Interviewer: The surface this minibinder covers is a largely helical patch on an intracellular protease/amidase, with nonpolar side chains bordered by polar loops.

The target sequence is: MKKVAVLLAPGFEEAEAIVTLDILRRLHIDVETLACAESRAVVSYHDIPMVADSTLSERQQALFDAVVLPGGPQGSANLAANPAVIAFVARHDAAGKLICPICSAAARVLGAHGLLKGRRYVCSGDLWKAVPEGVYVDAPVVEDGNLISGKGLGHVFDFALTLSARLLGDDAPVREQAEHIYYPW

The starting binder is: GLEDYSYNEETYRNPKLLLESFIDFAEDMLDSGDEGDTANHMSLEDYVDMAEAMLGVAEEHLRTVDSPELRARVERLQARAAELRARAQ

This is the structural model for those sequences.
């Protein structure tokens, strides 16, 4: 069974996180939310208190098949400034696991730390102008090796379905899921 | 421990402090591995892997943060990581 970590820092974009985990769980992928905070309780970008499945520190040494990094201006800044988050992402990337930033996260969590490593990517707005490496591609979703990046909230379904297809290695169940939720994919 | 690495607004806004926190994390991992700490069920090699990953991130930040002291610290920790990795074999 494929396992996915969704990282929830204070201020995380709740719709990006929730749509992604909803799609993955509908496809019977094992999804664990990891609070990037002292406790499992995390307040989202729009002030929704949520309780993660675990804390990042409880799972620091675990290896997931994919790591999902939601956006949000405060959320992505909190991910980017947390050494435990950066070490977790870097370790998974080095192990060839899927690294899946959406919205601001590609620029702030990966780009600001040299973790794009010359790969193609997308992020929200014009954040790419301040990123010193990587190759910006303006598309809803960009895949390059083990990096899958999404532009932002308006493309979160494309992002989640693309990630699901990569994890399952089969588009058929993902297309059925997209039809089931009335989403053209 | 690992639970001590949470968001800090001052660190985020100051590139040198952010770089120092990444180096501190790497050193903490090497210390834990060297001590044989099993609190997180991590092997010596796991601790070294995390430290080396973070030292790589620190090197990237050193391209814009001009600090001979932090550069020397990174280099010493990289040498220490290599020594510990050899012991894990």
């Amino acid at each position: 069974m494929k396992k996915v970590a969704v990282l929830l820092a204070p201020g995380f974009e709740e719709a990006e996180a929730i749509v992604t985990l909803d799609i993955l769980r509908r496809l019977h992928i094992d999804v664990e939310t990891l609070a990037c905070a002292e406790s499992r309780a995390v307040v989202s970008y729009h002030d929704i208190p949520m309780v993660a499945d675990s804390t990042l520190s409880e799972r620091q040494q675990a290896l997931f098949d994919a790591v999902v990094l939601p956006g949000g201006p405060q959320g992505s800044a909190n991910l980017a400034a947390n050494p435990a988050v950066i070490a977790f992402v870097a370790r998974h990337d080095a192990a060839g696991k899927l690294i899946c930033p959406i919205c601001s996260a590609a620029a702030r969590v990966l780009g600001a730390h040299g973790l794009l490593k010359g790969r193609r990517y997308v992020c929200s707005g014009d954040l790419w102008k301040a990123v010193p490496e990587g190759v910006y591609v303006d598309a809803p979703v960009v895949e390059d090796g083990n990096l899958i990046s999404g532009k932002g909230l308006g493309h979160v379904f494309d992002f989640a379905l693309t990630l699901s297809a990569r994890l399952l290695g089969d588009d058929a169940p993902v297309r059925e899921q997209a039809e089931h939720i009335y989403y053209p994919w | 421990g690992l639970e001590d690495y949470s968001y800090n607004e001052e660190t985020y806004r100051n590139p040198k402090l952010l770089l120092e926190s990444f180096i501190d994390f790497a050193e903490d991992m090497l210390d834990s591995g060297d001590e044989g700490d099993t609190a997180n069920h991590m092997s010596l090699e796991d601790y070294v892997d995390m430290a080396e990953a973070m030292l790589g991130v620190a090197e990237e930040h050193l391209r814009t943060v001009d600090s001979p002291e932090l550069r020397a610290r990174v280099e010493r920790l990289q040498a220490r990581a290599a020594e510990l990795r050899a012991r894990a074999q």

How do they meet?

Designer: The binder's Phe22, Phe25, Met54 and Val57 cover target Pro83, Ala84, Ile86, Ala87 and His113, while a binder loop reaches target Gln61. All structures and effects on binding here are computed by a structure prediction model, so they are plausible estimates, not measurements.

Interviewer: Each candidate is compared with the baseline, the best binder so far. What does p.His61Leu do?

Designer: Predicted affinity is lower. His61, in the binder's third helix, hydrogen-bonds to target His113 and the backbone of target Ala112. Leucine's side chain can do neither, a likely cause, though this candidate cannot be placed reliably.

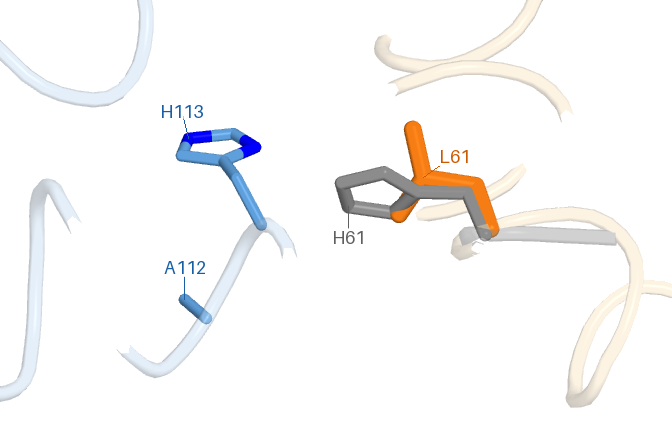
The p.His61Leu substitution is overlaid on the baseline pose near target Ala112 and His113, with the old side chain gray, the new orange and target residues blue. Throughout, dashed lines are the polar contacts of just the one model drawn; the text goes by what most predictions agree on, which may be fewer bonds.

Interviewer: And p.Val57Tyr, one turn earlier?

Designer: It is predicted to weaken binding. The valine rests against target Ile86 and His113, where tyrosine may be too bulky. The new binding geometry is uncertain.

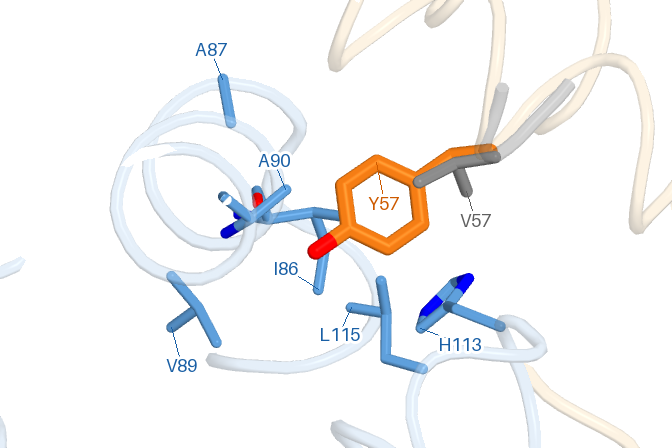
An overlay on the baseline pose shows p.Val57Tyr near target Ile86 and His113.

Interviewer: What about p.Phe25Ile, in the second helix?

Designer: That is a predicted loss. The ring spans target Pro83, Ala84 and Ala87. A shorter, branched side chain probably covers them less well, but no dependable pose emerges to confirm it.

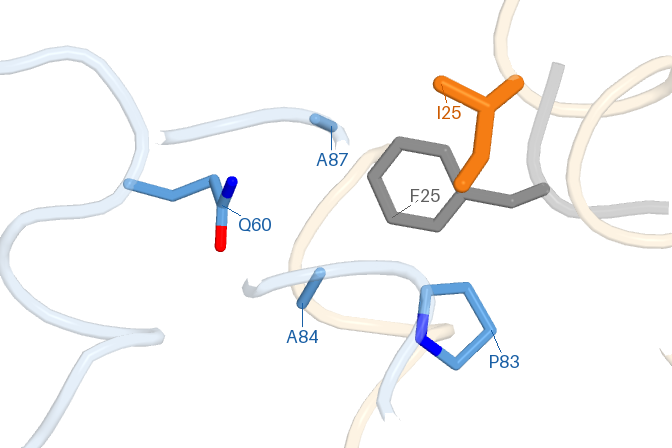
The site of p.Phe25Ile is shown with target Pro83, Ala84 and Ala87.

Interviewer: How does p.His61Arg fare?

Designer: It is expected to reduce affinity, and its placement is unresolved. Arginine can donate hydrogen bonds, so the losses with both it and leucine suggest that histidine's particular shape matters beside target Ala112 and His113.

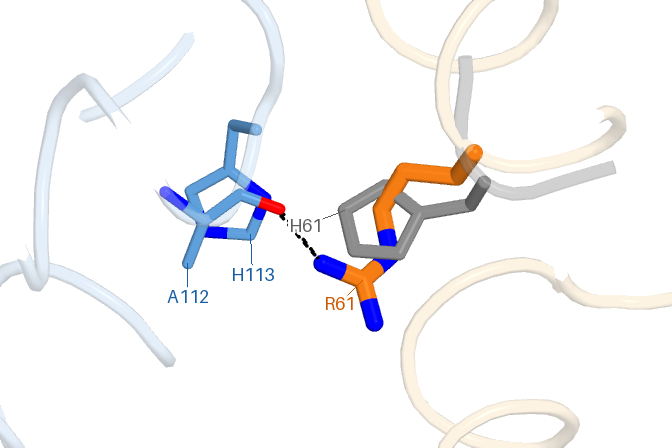
Target Ala112 and His113 are drawn with p.His61Arg.

Interviewer: What happens with p.Ser6Tyr/p.Val57Tyr?

Designer: The pair is predicted to be deleterious. Binder Ser6, in the first helix, only grazes target Glu38, and neither tyrosine can be located with confidence. The substitution at 57 is unfavorable alone, and its partner does not rescue it.

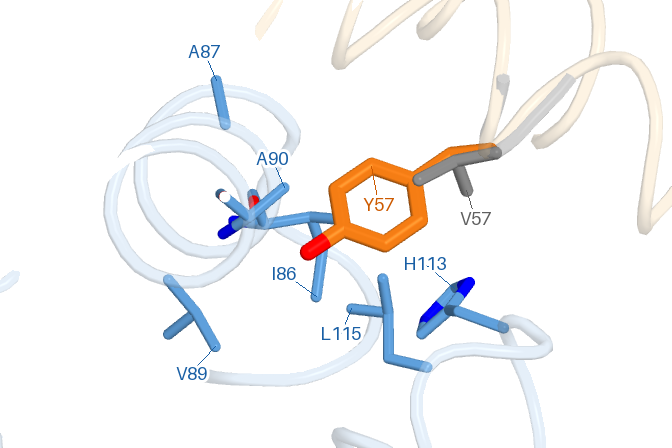
The p.Val57Tyr substitution is superimposed on the baseline pose beside target Ile86, Ala90 and His113.

Interviewer: And p.Phe22Ile?

Designer: Predicted affinity falls. This second-helix ring bridges target Pro83, Ile86 and His113. Isoleucine keeps the nonpolar character but may lack the reach; the modelled complex is too uncertain to tell.

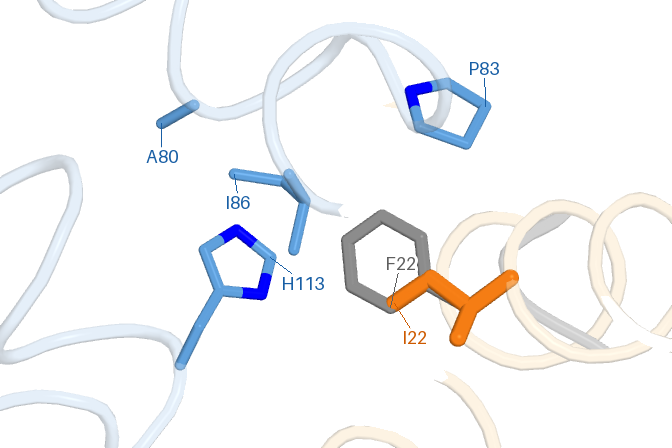
The p.Phe22Ile site appears with target Pro83, Ile86 and His113.

Interviewer: What does p.Glu60Tyr do in the third helix?

Designer: It brings a large predicted gain. Glutamate touches target Gly114, whereas tyrosine lies against both target His113 and Gly114. A flat ring plausibly suits the backbone that glycine leaves exposed. This candidate becomes the baseline.

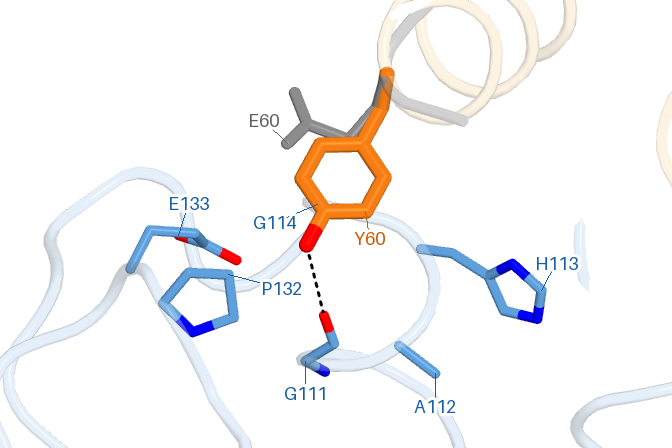
The p.Glu60Tyr substitution is shown with target His113, Gly114, Pro132 and Glu133.

Interviewer: How about p.Thr11Leu/p.Tyr60Leu?

Designer: Together they are predicted to weaken binding. In the binder's first helix, Leu11 reaches target Ala81, where threonine has no steady partner, but Tyr12 loses that same alanine. The pose shifts, and binder Leu60 keeps target Gly114 while losing His113. Removing the ring may be the cost, though the pair cannot establish that.

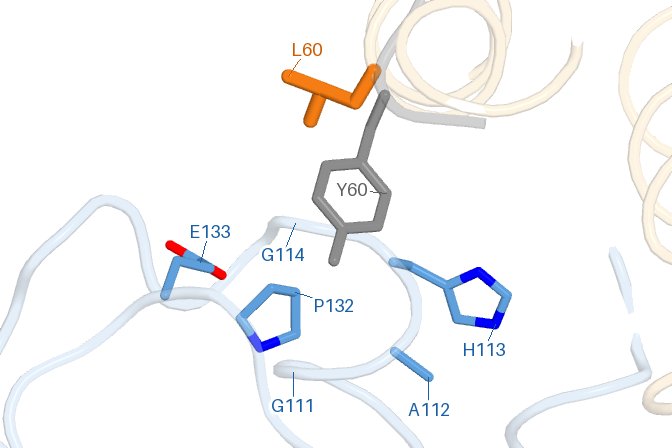
Target His113 and Gly114 are drawn around p.Tyr60Leu.

Interviewer: And p.Met50Ile, in the third helix?

Designer: Predicted affinity is higher, so it is carried forward. In the baseline, methionine touches target Ala87 and Arg91. Isoleucine keeps only Arg91, which binder Ala53 now also meets. The compact side chain may let the helix settle closer there.

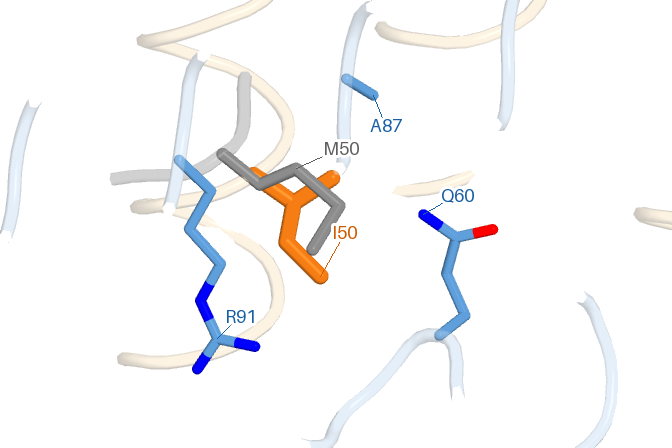
The p.Met50Ile site is shown with target Gln60, Ala87 and Arg91.

Interviewer: What comes of p.Tyr12Gly/p.Val57Tyr?

Designer: A large predicted loss, with no trustworthy pose. Glycine removes a ring covering target Ala77, Ala80 and Ala81, and may loosen the binder's first helix. Tyrosine again replaces the valine facing target Ile86 and His113, so both substitutions could contribute.

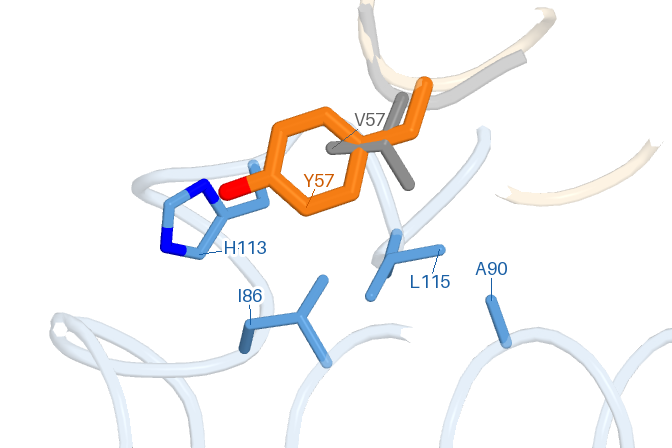
Laid onto the baseline pose, p.Val57Tyr appears with target Ile86, His113 and Leu115.

Interviewer: What about p.His41Gly/p.Met42Arg, in the loop before the third helix?

Designer: The pair is predicted to be beneficial, and both join the baseline. Like methionine, binder Arg42 lies against target Gln61, but it adds hydrogen bonds to that residue and the backbone of target Ser57. Neither residue at 41 makes steady target contact, although glycine might help the loop bend.

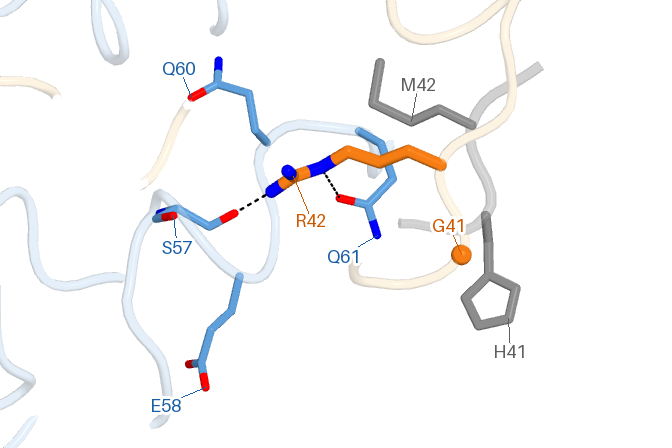
The p.His41Gly/p.Met42Arg pair is shown with target Ser57, Glu58 and Gln61.

Interviewer: And p.Leu18Phe/p.Arg42Met?

Designer: Predicted affinity is much lower. Binder Leu18, in the second helix, only brushes target Ala81 and His113, while phenylalanine presses on both and on Pro83. But methionine gives up the arginine's hydrogen bonds, and binder Tyr12, Phe25 and Asp46 lose target Ala80, Pro83 and Gln61, respectively. Added packing in one place apparently cannot offset those losses.

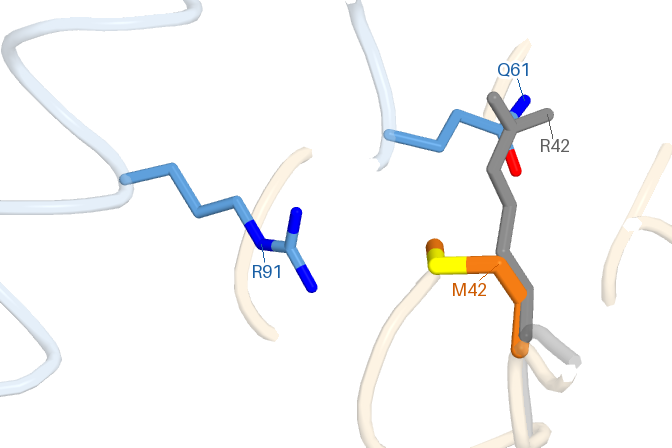
The p.Arg42Met site appears with target Gln61 and Arg91, the baseline overlaid on the new pose.

Interviewer: How does p.Asp49Val fare, in the third helix?

Designer: It is expected to enhance affinity, and is kept. Valine still touches target Arg91 but gives up aspartate's salt bridge to it. Binder Asp46 also loses its salt bridge to that arginine, and Ile50 its contact. Valine may suit the arginine's nonpolar stem, but the contacts do not explain the gain.

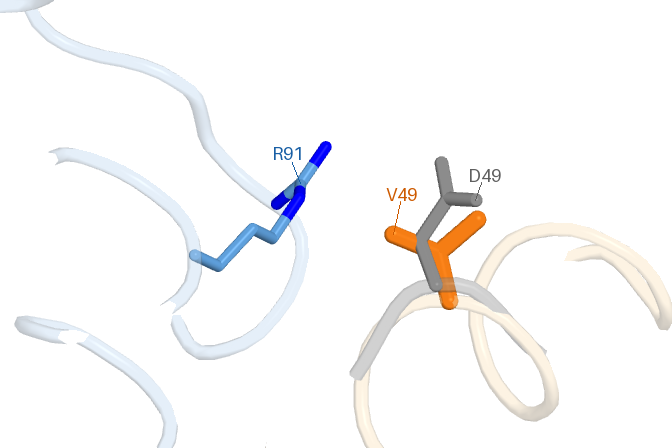
Target Arg91 is drawn beside p.Asp49Val.

Interviewer: What does p.Phe22Met/p.Ile50Glu do?

Designer: It is predicted to weaken binding greatly. Methionine keeps target His113 but loses Pro83 and Ile86. Binder Ile50 now rests on target Gln60 and Gln61; glutamate hydrogen-bonds to both and touches target Ala87 and Arg91. Meanwhile, binder Asn40 loses target Glu58 and its bond to Gln61, and binder Arg42 its bond to target Ser57. The new bonds seem a poor trade.

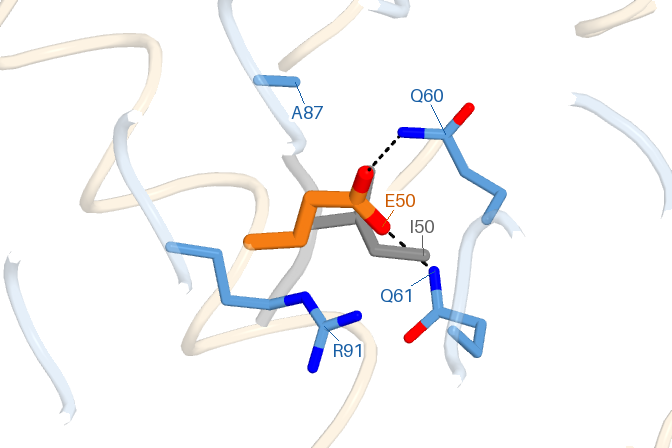
The p.Ile50Glu substitution is shown among target Gln60, Gln61, Ala87 and Arg91.

Interviewer: And p.Arg42Asn?

Designer: Predicted affinity drops sharply. Asparagine bonds to target Arg91 instead of Ser57 and Gln61, and the binder shifts. Its Asn40 trades packing against target Glu58 for Gln61, while its Asp46 and Val49 lose contacts. Asparagine is probably too short to anchor the loop as arginine does.

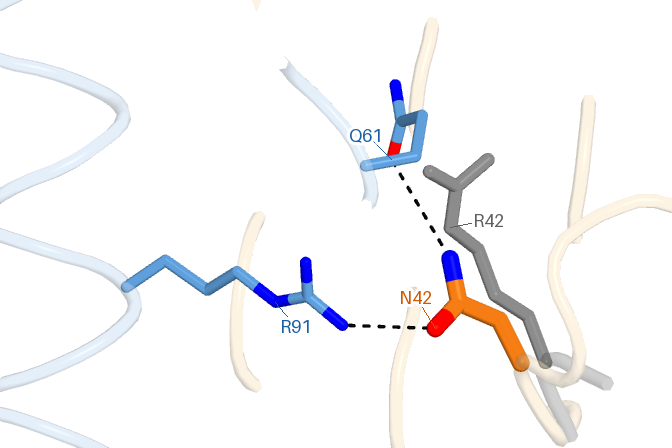
With the baseline laid onto the new pose, p.Arg42Asn appears near target Gln61 and Arg91.

Interviewer: What about p.Asp46Glu, early in the third helix?

Designer: It is predicted to be strongly deleterious. Both acids touch target Gln61, but binder Arg42 loses its hydrogen bond there, and binder Asn40 leaves target Glu58. One extra methylene may be enough to disturb the neighboring loop.

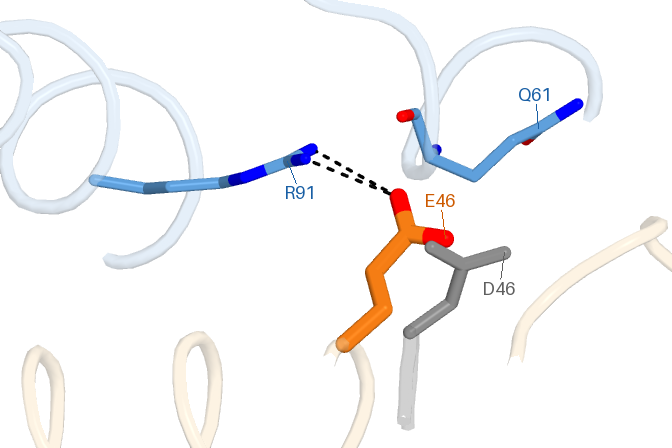
The p.Asp46Glu site is drawn with target Gln61 and Arg91.

Interviewer: What happens with p.Ile50Trp?

Designer: The predicted loss is large. Tryptophan meets target Arg91 in place of Gln60 and Gln61, and the pose moves, probably to accommodate its bulk. Binder Val57 gains target Leu115, and binder Tyr60 bonds to the backbone of target Gly111. However, the loop loses links to target Ser57, Glu58 and Gln61, and its Arg42 approaches the like charge of target Arg91.

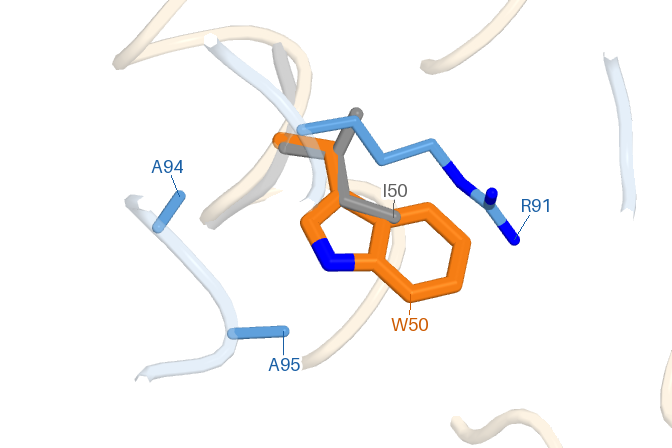
Target Arg91, Ala94 and Ala95 are shown with p.Ile50Trp, the baseline superimposed on the new pose.

Interviewer: And p.Glu3Asp?

Designer: It is predicted to be neutral, so the baseline stays. Neither acid in this N-terminal loop makes lasting contact with the target.

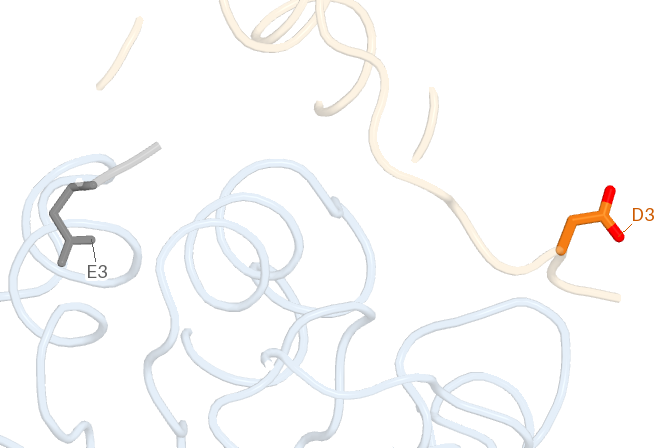
The p.Glu3Asp site is shown with the baseline laid onto the new pose and no target residue close enough to draw.

Interviewer: Which candidate is best overall?

Designer: The one carrying p.His41Gly/p.Met42Arg/p.Asp49Val/p.Met50Ile/p.Glu60Tyr. Its predicted affinity is much higher than the starting binder's, and its interface is modelled with confidence.

Its sequence is: GLEDYSYNEETYRNPKLLLESFIDFAEDMLDSGDEGDTANGRSLEDYVVIAEAMLGVAEYHLRTVDSPELRARVERLQARAAELRARAQ

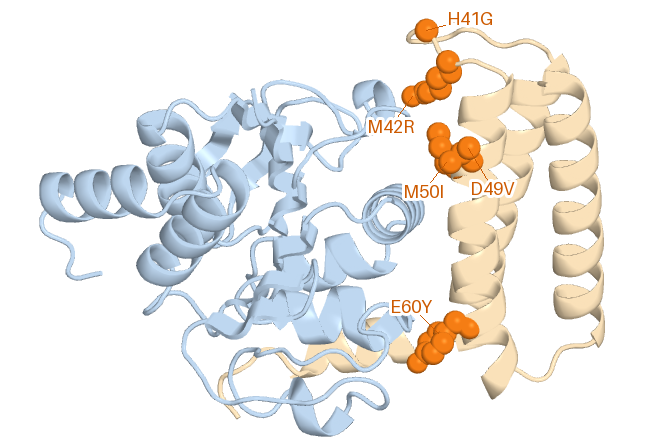
The whole complex shows the target in pale blue and the binder in pale orange, with side chains that differ from the start as orange spheres.

Interviewer: What does this target want from a binder?

Designer: The predictions favor a nonpolar center, with binder Phe22, Phe25, Met54 and a compact Val57 covering the patch around target Pro83, Ile86 and Ala87. Beside target His113, they favor an aromatic tyrosine at binder position 60 and a hydrogen-bonding histidine at 61. At the polar edge, they prefer binder Arg42, accompanied by Gly41, reaching target Ser57 and Gln61, with the binder's short Asp46 nearby. Modest branched side chains suit binder position 49, against target Arg91, and 50, against target Gln60 and Gln61.

They disfavor trading the central rings for isoleucine, putting large aromatics at binder position 50 or 57, shortening 42 or lengthening 46. New contacts are not expected to help when they come at the cost of the loop's hold on the target.